Designing a minibinder against a bifunctional (p)ppGpp synthetase/hydrolase

The target is the bifunctional (p)ppGpp synthetase/guanosine-3',5'-bis(diphosphate) 3'-pyrophosphohydrolase of Gammaproteobacteria.

Target sequence: MTQLVQAAMRLTEPPRPPLRPARPAATRRRASPVEIEGVGDLPTTLARCCAPLRPQPIDGYLTLGRGVTVHRSDCAGFQRMSALKPDRVLKVEWSSAESGALAVELAVSAYDRRGLLRDLTDVLAVERLSIDAASSRTDHDVGIAYFDLSVAVDDLEQLARVLRRLAGVPNVIEARRRR

Starting binder: DDLYFRMGADGIDVLILFNSYGSDPGNWRDPAIRREFREDFRRYLATVEDPARAERARRAYREIERQLDRALA

Here is the predicted structure of the unmutated complex.
Amino acid sequence: MTQLVQAAMRLTEPPRPPLRPARPAATRRRASPVEIEGVGDLPTTLARCCAPLRPQPIDGYLTLGRGVTVHRSDCAGFQRMSALKPDRVLKVEWSSAESGALAVELAVSAYDRRGLLRDLTDVLAVERLSIDAASSRTDHDVGIAYFDLSVAVDDLEQLARVLRRLAGVPNVIEARRRR
Amino acid sequence: DDLYFRMGADGIDVLILFNSYGSDPGNWRDPAIRREFREDFRRYLATVEDPARAERARRAYREIERQLDRALA
Repeated sequence: MTQLVQAAMRLTEPPRPPLRPARPAATRRRASPVEIEGVGDLPTTLARCCAPLRPQPIDGYLTLGRGVTVHRSDCAGFQRMSALKPDRVLKVEWSSAESGALAVELAVSAYDRRGLLRDLTDVLAVERLSIDAASSRTDHDVGIAYFDLSVAVDDLEQLARVLRRLAGVPNVIEARRRR
Repeated sequence: DDLYFRMGADGIDVLILFNSYGSDPGNWRDPAIRREFREDFRRYLATVEDPARAERARRAYREIERQLDRALA
């Protein structure tokens, strides 16, 4: 076990990574990913409380001074607000125009190792996702690294696929969407 | 002495270079590691054609070096 294990451990050290030039951000941009039935251009904002993603069922809630806030139809806060003021509820649907890139934050915790961030970002690159921002912190007392990755995803299926692949990266403890 | 970095799109590659050596401040006491990181950044910077992107990469590099200096003081 000794020499084979030592050879395997040396093979798990990442080689000095070749640098790739940063490619231009491939962020898909739209004025609005949501269309409001029967109403002209009102500003729309995706609610932070439930963070809806295509193709989840959605409804709009008219907020004075802010326009329409888009919630998941099963959002508890929305259901409470809609029961109190049903006349503020608007039918909305995901836009039929091609754009679904929605900004999400991913939180990854892992036992620290060389090359960890590169492996995480490679998962995103395979999915052709651009990264808008990244943060890293390591708790050196316990040897755990924390990464936050701001990415734009097209839909819930892509998000689930990304989280599953991130969780499969060696040393990762958890990969989740940050609330 | 915890290292914390927040990088926009143009600094992420520099953060990846740093992370390839690990983030433990004690590891970075080795002057060979500091020297190799500096050389890696120089090679990366040579591939960046847009001067504005190059300047943002330099800022990311300087921030990493600043926090390393602080953590190792």

Every structure and verdict here comes from prediction, with nothing measured at the bench.

After swapping L to R at position 3, how well does the binder bind? Probably far less well, the prediction says. This loop leucine only grazes the target's S136, R137 and T138, yet with arginine no reliable pose emerges. Repulsion from R137 is one possible cause.

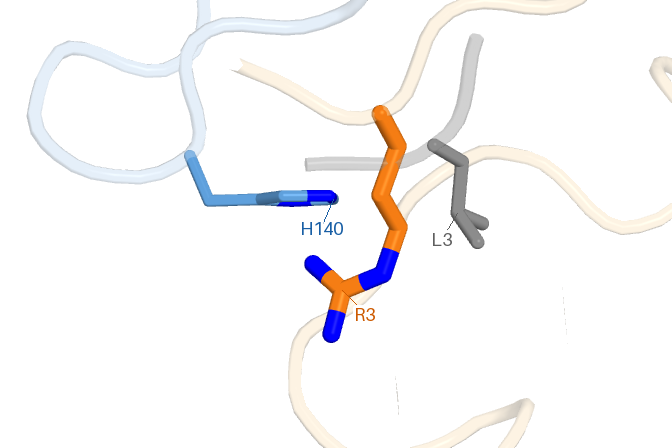
L to R at position 3 near target H140, with the old side chain gray, the new one orange and target residues blue. Here and below, any dashes link polar atoms that lie close in one sampled model; the discussion ignores those that don't recur across predictions.

Does D to Q at position 24 help or hurt? It hurts predicted binding. The loop aspartate brushes the target's D112 and H140, while glutamine hydrogen-bonds to H140. That added bond leaves the decline unexplained.

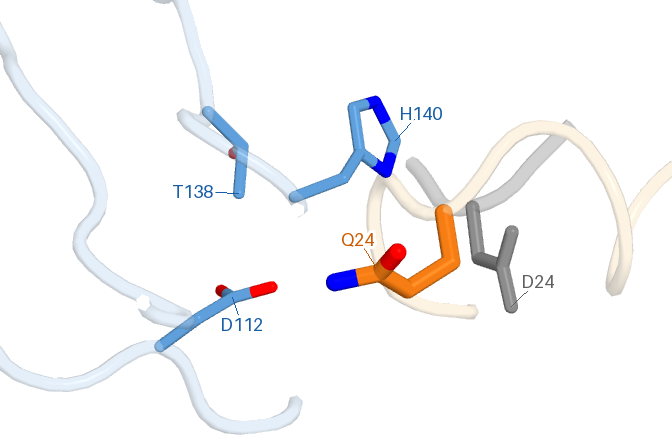
D to Q at position 24, with target D112, T138 and H140.

Is M to V at position 7 an upgrade? Yes, a predicted upgrade, and it becomes the current lead. Valine keeps this strand's backbone hydrogen bond to the target's A134 and adds packing against it, though binder Y4 loses touch with target R137. Branched at its beta carbon, valine favors strands and may steady the pairing.

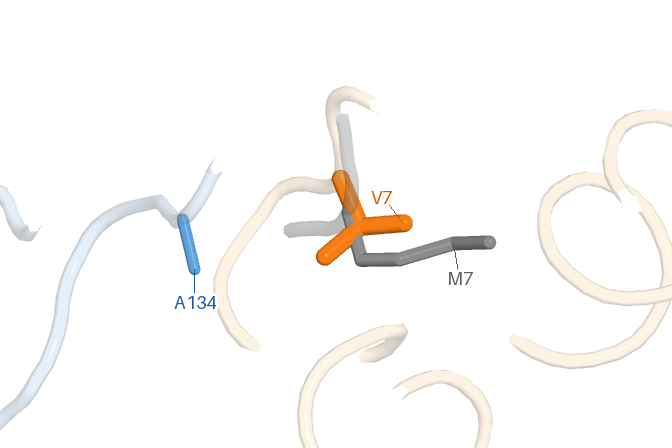
M to V at position 7, beside target A134.

With N to S at position 19, do we have a better binder than the current lead? No, a far poorer one in the model. From the first helix, asparagine hydrogen-bonds to the backbone of the target's L116 and L117 and rests against L117. Serine, seemingly too short, only skims that region, and binder I12, D13 and Y44 lose contacts too.

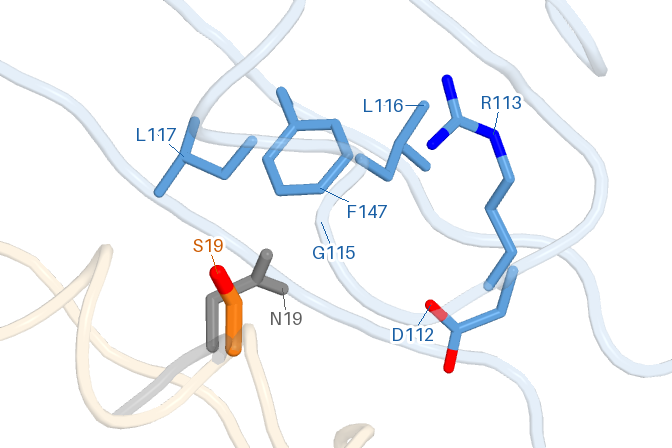
N to S at position 19, with target G115, L116 and L117.

How well does it bind after D to E at position 1 and I to L at position 16? Much less well, we expect. Binder D1 hardly reaches the target's H140, whereas I16 nestles against its L117, R118 and T121. The variant finds no dependable pose. Disturbed helix packing is the natural suspect, but the swaps are not tested separately.

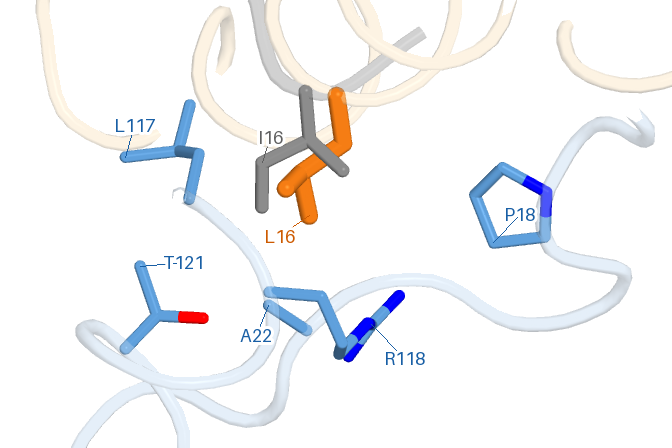
I to L at position 16, with target L117, R118 and T121.

Does F to E at position 5 help or hurt? It hurts badly in the prediction. The backbone of this strand phenylalanine pairs with the target's S136, and with glutamate the model cannot settle on a complex. Perhaps the strand needs a hydrophobic side chain to hold it in place.

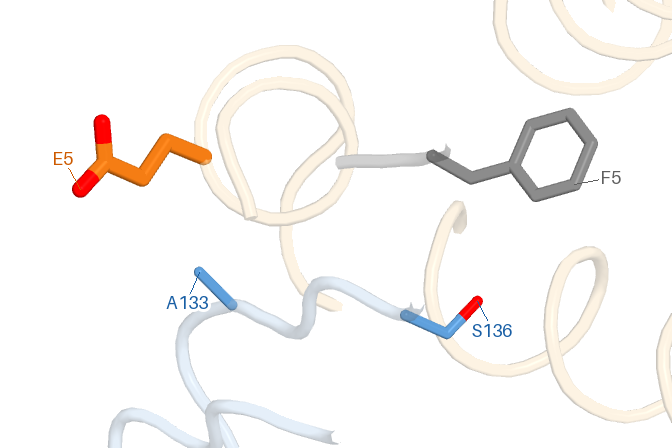
F to E at position 5, laid onto the earlier pose, with target A133 and S136.

Is V to L at position 7 an upgrade? No, a steep predicted downgrade. Valine bonds and packs with the target's A134, while leucine yields no convincing pose. Since the longer methionine is tolerated, shape probably matters more than size, with leucine branching one carbon farther out than valine.

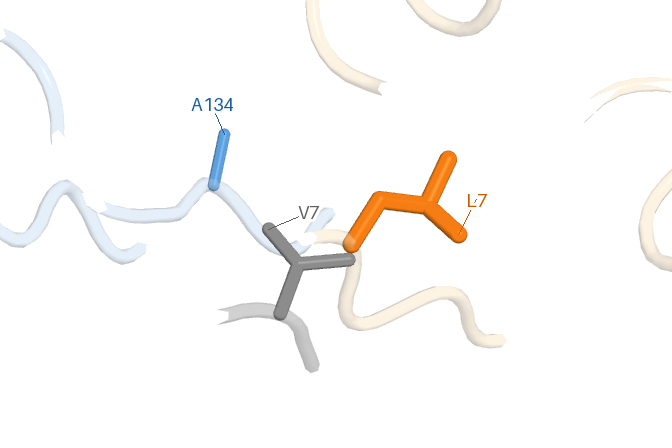
V to L at position 7, beside target A134.

Do S to E at position 20 and N to T at position 27 make a better binder? Yes, by prediction, and both enter the current lead. In the first helix, a serine that scarcely meets the target gives way to a glutamate forming a salt bridge with target R118. In the second, T27 gives up a faint contact with target R114. Binder I12 and D13 also engage target R23, while D13 and Y44 lose other packing. The R118 bridge plausibly helps, though neither swap is isolated.

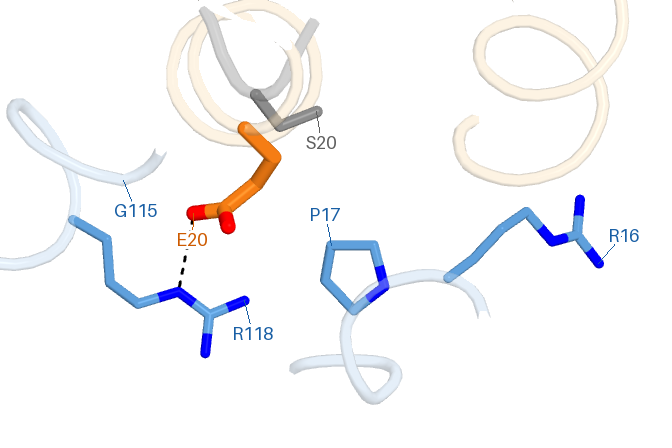
S to E at position 20, with target R16, G115 and R118.

After I to M at position 12 and Y to F at position 44, how well does it bind? Probably much less well, as modelled. Methionine keeps the target's I131 and A134 but trades R23 and A133 for L117, while position 44, in the third helix, moves from target A22 to P21. Binder N19 loses its bonds to the target's L116 and L117 backbone, suggesting that one swap or both unseat the first helix.

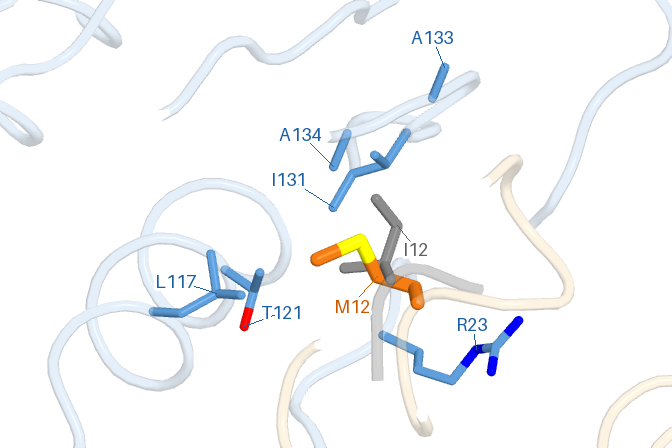
I to M at position 12, with target L117, I131, A133 and A134.

Does F to Y at position 5 help or hurt? The model says it hurts. The backbone bond to the target's S136 survives, though binder I12 leaves target R23. The contacts explain little, but like glutamate, the added hydroxyl may be too polar here.

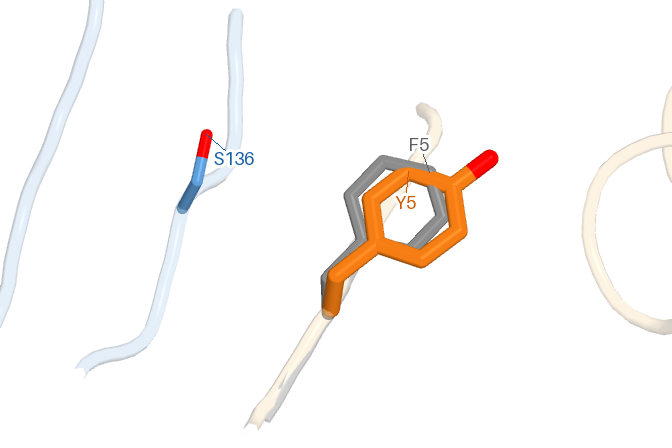
F to Y at position 5, beside target S136.

Is A to P at position 9 with Y to L at position 44 an upgrade? No, a large computed downgrade. Proline still touches the target's D132 but, lacking an amide hydrogen, loses alanine's backbone bond to it. Position 44 moves from target A22 to P18 and L19, the pose shifts, and binder I12 and D13 release target R23. Either swap could be responsible.

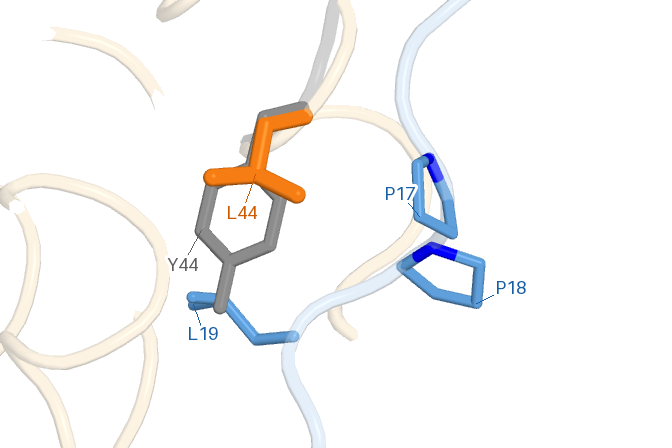
Y to L at position 44, the old binder laid onto the new pose, with target P17, P18 and L19.

Is the version with L to K at position 15 and E to D at position 20 a better binder? No, it is predicted to be far poorer. Binder L15 lies against the target's L117 and E20 bridges to its R118, but the variant has no trustworthy pose. Lysine may put charge on a greasy patch, and aspartate may fall short of the arginine; we cannot separate the two.

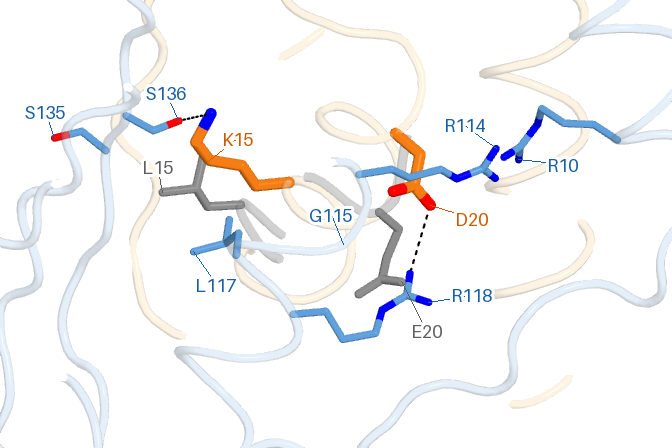
L to K at position 15 and E to D at position 20, with target L117 and R118.

How well does it bind after D to E at position 2 and E to W at position 39? Probably less well, by prediction. Loop position 2 keeps its salt bridge to the target's R137 and adds packing, while position 39, in the third helix, has no lasting target contact either way. These contacts do not account for the drop.

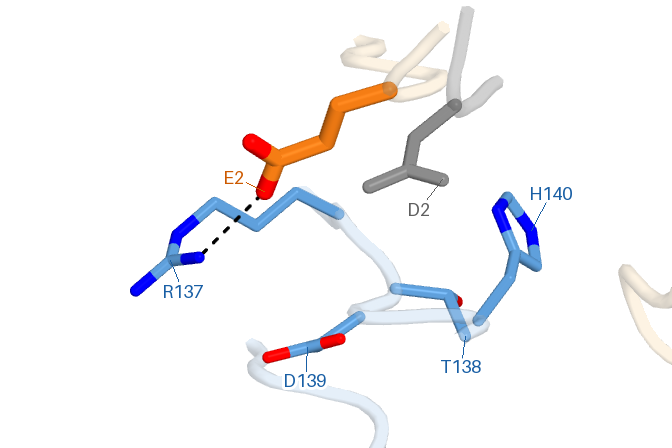
D to E at position 2, with target R137, T138 and H140.

Does D to E at position 13 help or hurt? Neither, as computed, so the current lead stands. The longer acid on the first helix leaves the target's R23 for a salt bridge with R118. The pose shifts, and binder D40 loses its bridge to target R16 while R43 escapes that same arginine's like charge. Gains and losses appear to cancel.

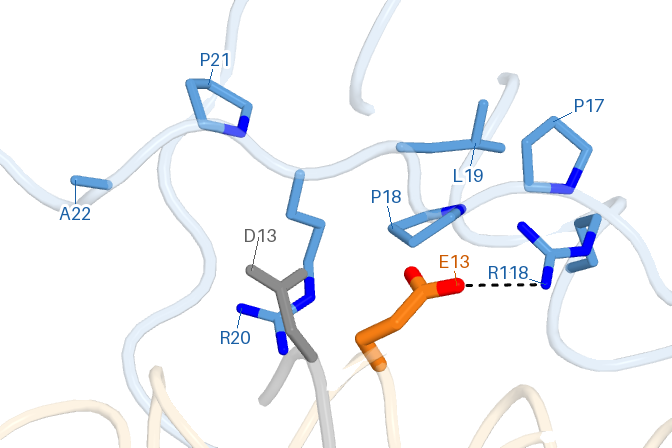
D to E at position 13, with target A22 and R118.

Is D to E at position 13 together with N to H at position 19 an upgrade? Yes, a predicted upgrade, and both join the current lead. The pose again shifts, with E13 bridging to target R118, and binder E20 now also leans on that arginine. Histidine retains the backbone bond to target G115 and the packing against L117. It gives up asparagine's bonds to the L116 and L117 backbone, but hydrogen-bonds to target S136 and sets its ring against S136 and F147. Since E13 alone is neutral, histidine likely supplies the gain, at least alongside E13, by filling a site that serine cannot.

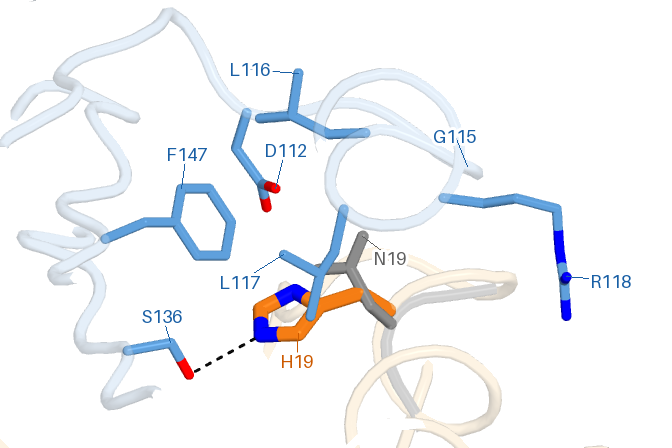
N to H at position 19, with target G115, L117, S136 and F147.

Do R to T at position 6 and A to E at position 32 give a better binder? No, the two are predicted to be on par, and the current lead stays. On the strand, arginine's packing against the target's S135 dwindles to a light touch, while position 32, in the third helix, makes no steady contact before or after. That packing may be dispensable.

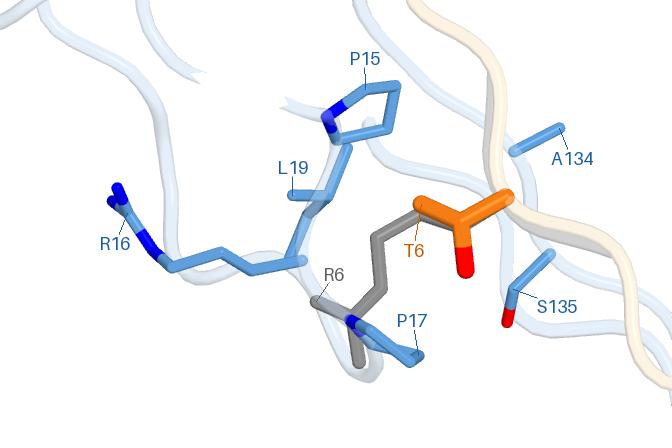
R to T at position 6, the old binder laid onto the new pose, with target A134 and S135.

After F to H at position 5 and S to M at position 23, how well does it bind? Far less well, the model suggests. Histidine preserves the backbone pairing with target S136. In the loop, methionine lies along the target's S136, R137 and T138 but forfeits serine's side-chain hydrogen bonds to D112 and T138. Those lost bonds and a more polar position 5 could both contribute.

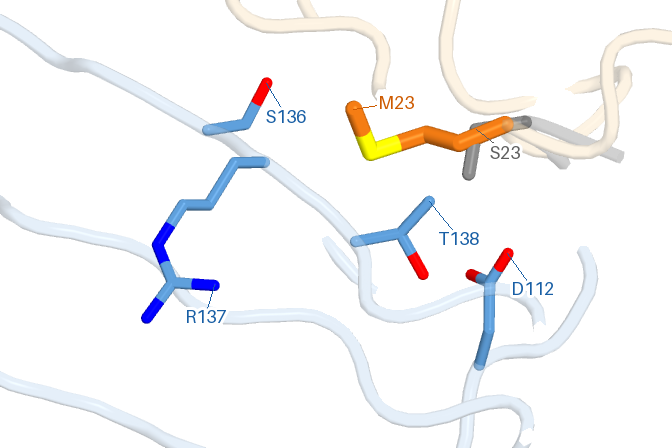
S to M at position 23, the old binder laid onto the new pose, with target D112, S136, R137 and T138.

The best design overall carries V7, E13, H19, E20 and T27, and is predicted, with a confident interface, to bind far better than the start.

Final binder: DDLYFRVGADGIEVLILFHEYGSDPGTWRDPAIRREFREDFRRYLATVEDPARAERARRAYREIERQLDRALA

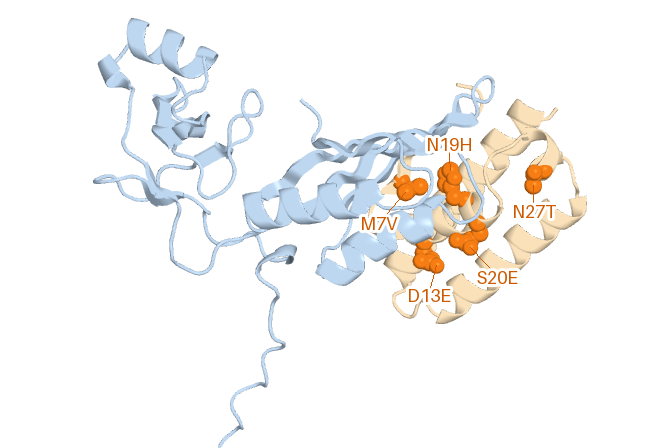
The final complex, target pale blue and binder pale orange, with side chains that differ from the start as orange spheres.

So what does this target want? The predictions favor backbone pairing from binder positions 5, 7 and 9 to the target's S136, A134 and D132, with phenylalanine at 5, valine at 7 and a backbone free to donate a hydrogen bond at 9. They favor hydrophobic I12, L15 and I16 over the target's I131, A134, L117 and T121, histidine at 19 reaching its S136 and F147, glutamates at 13 and 20 facing its R118, and a small hydroxyl at 23 for its D112 and T138.

They disfavor arginine at 3, polar replacements at 5, leucine at 7, serine at 19 and glutamine at 24. The swaps at 9, 12, 15, 16 and 23, and aspartate at 20, fare badly only in pairs, so those cautions are less certain.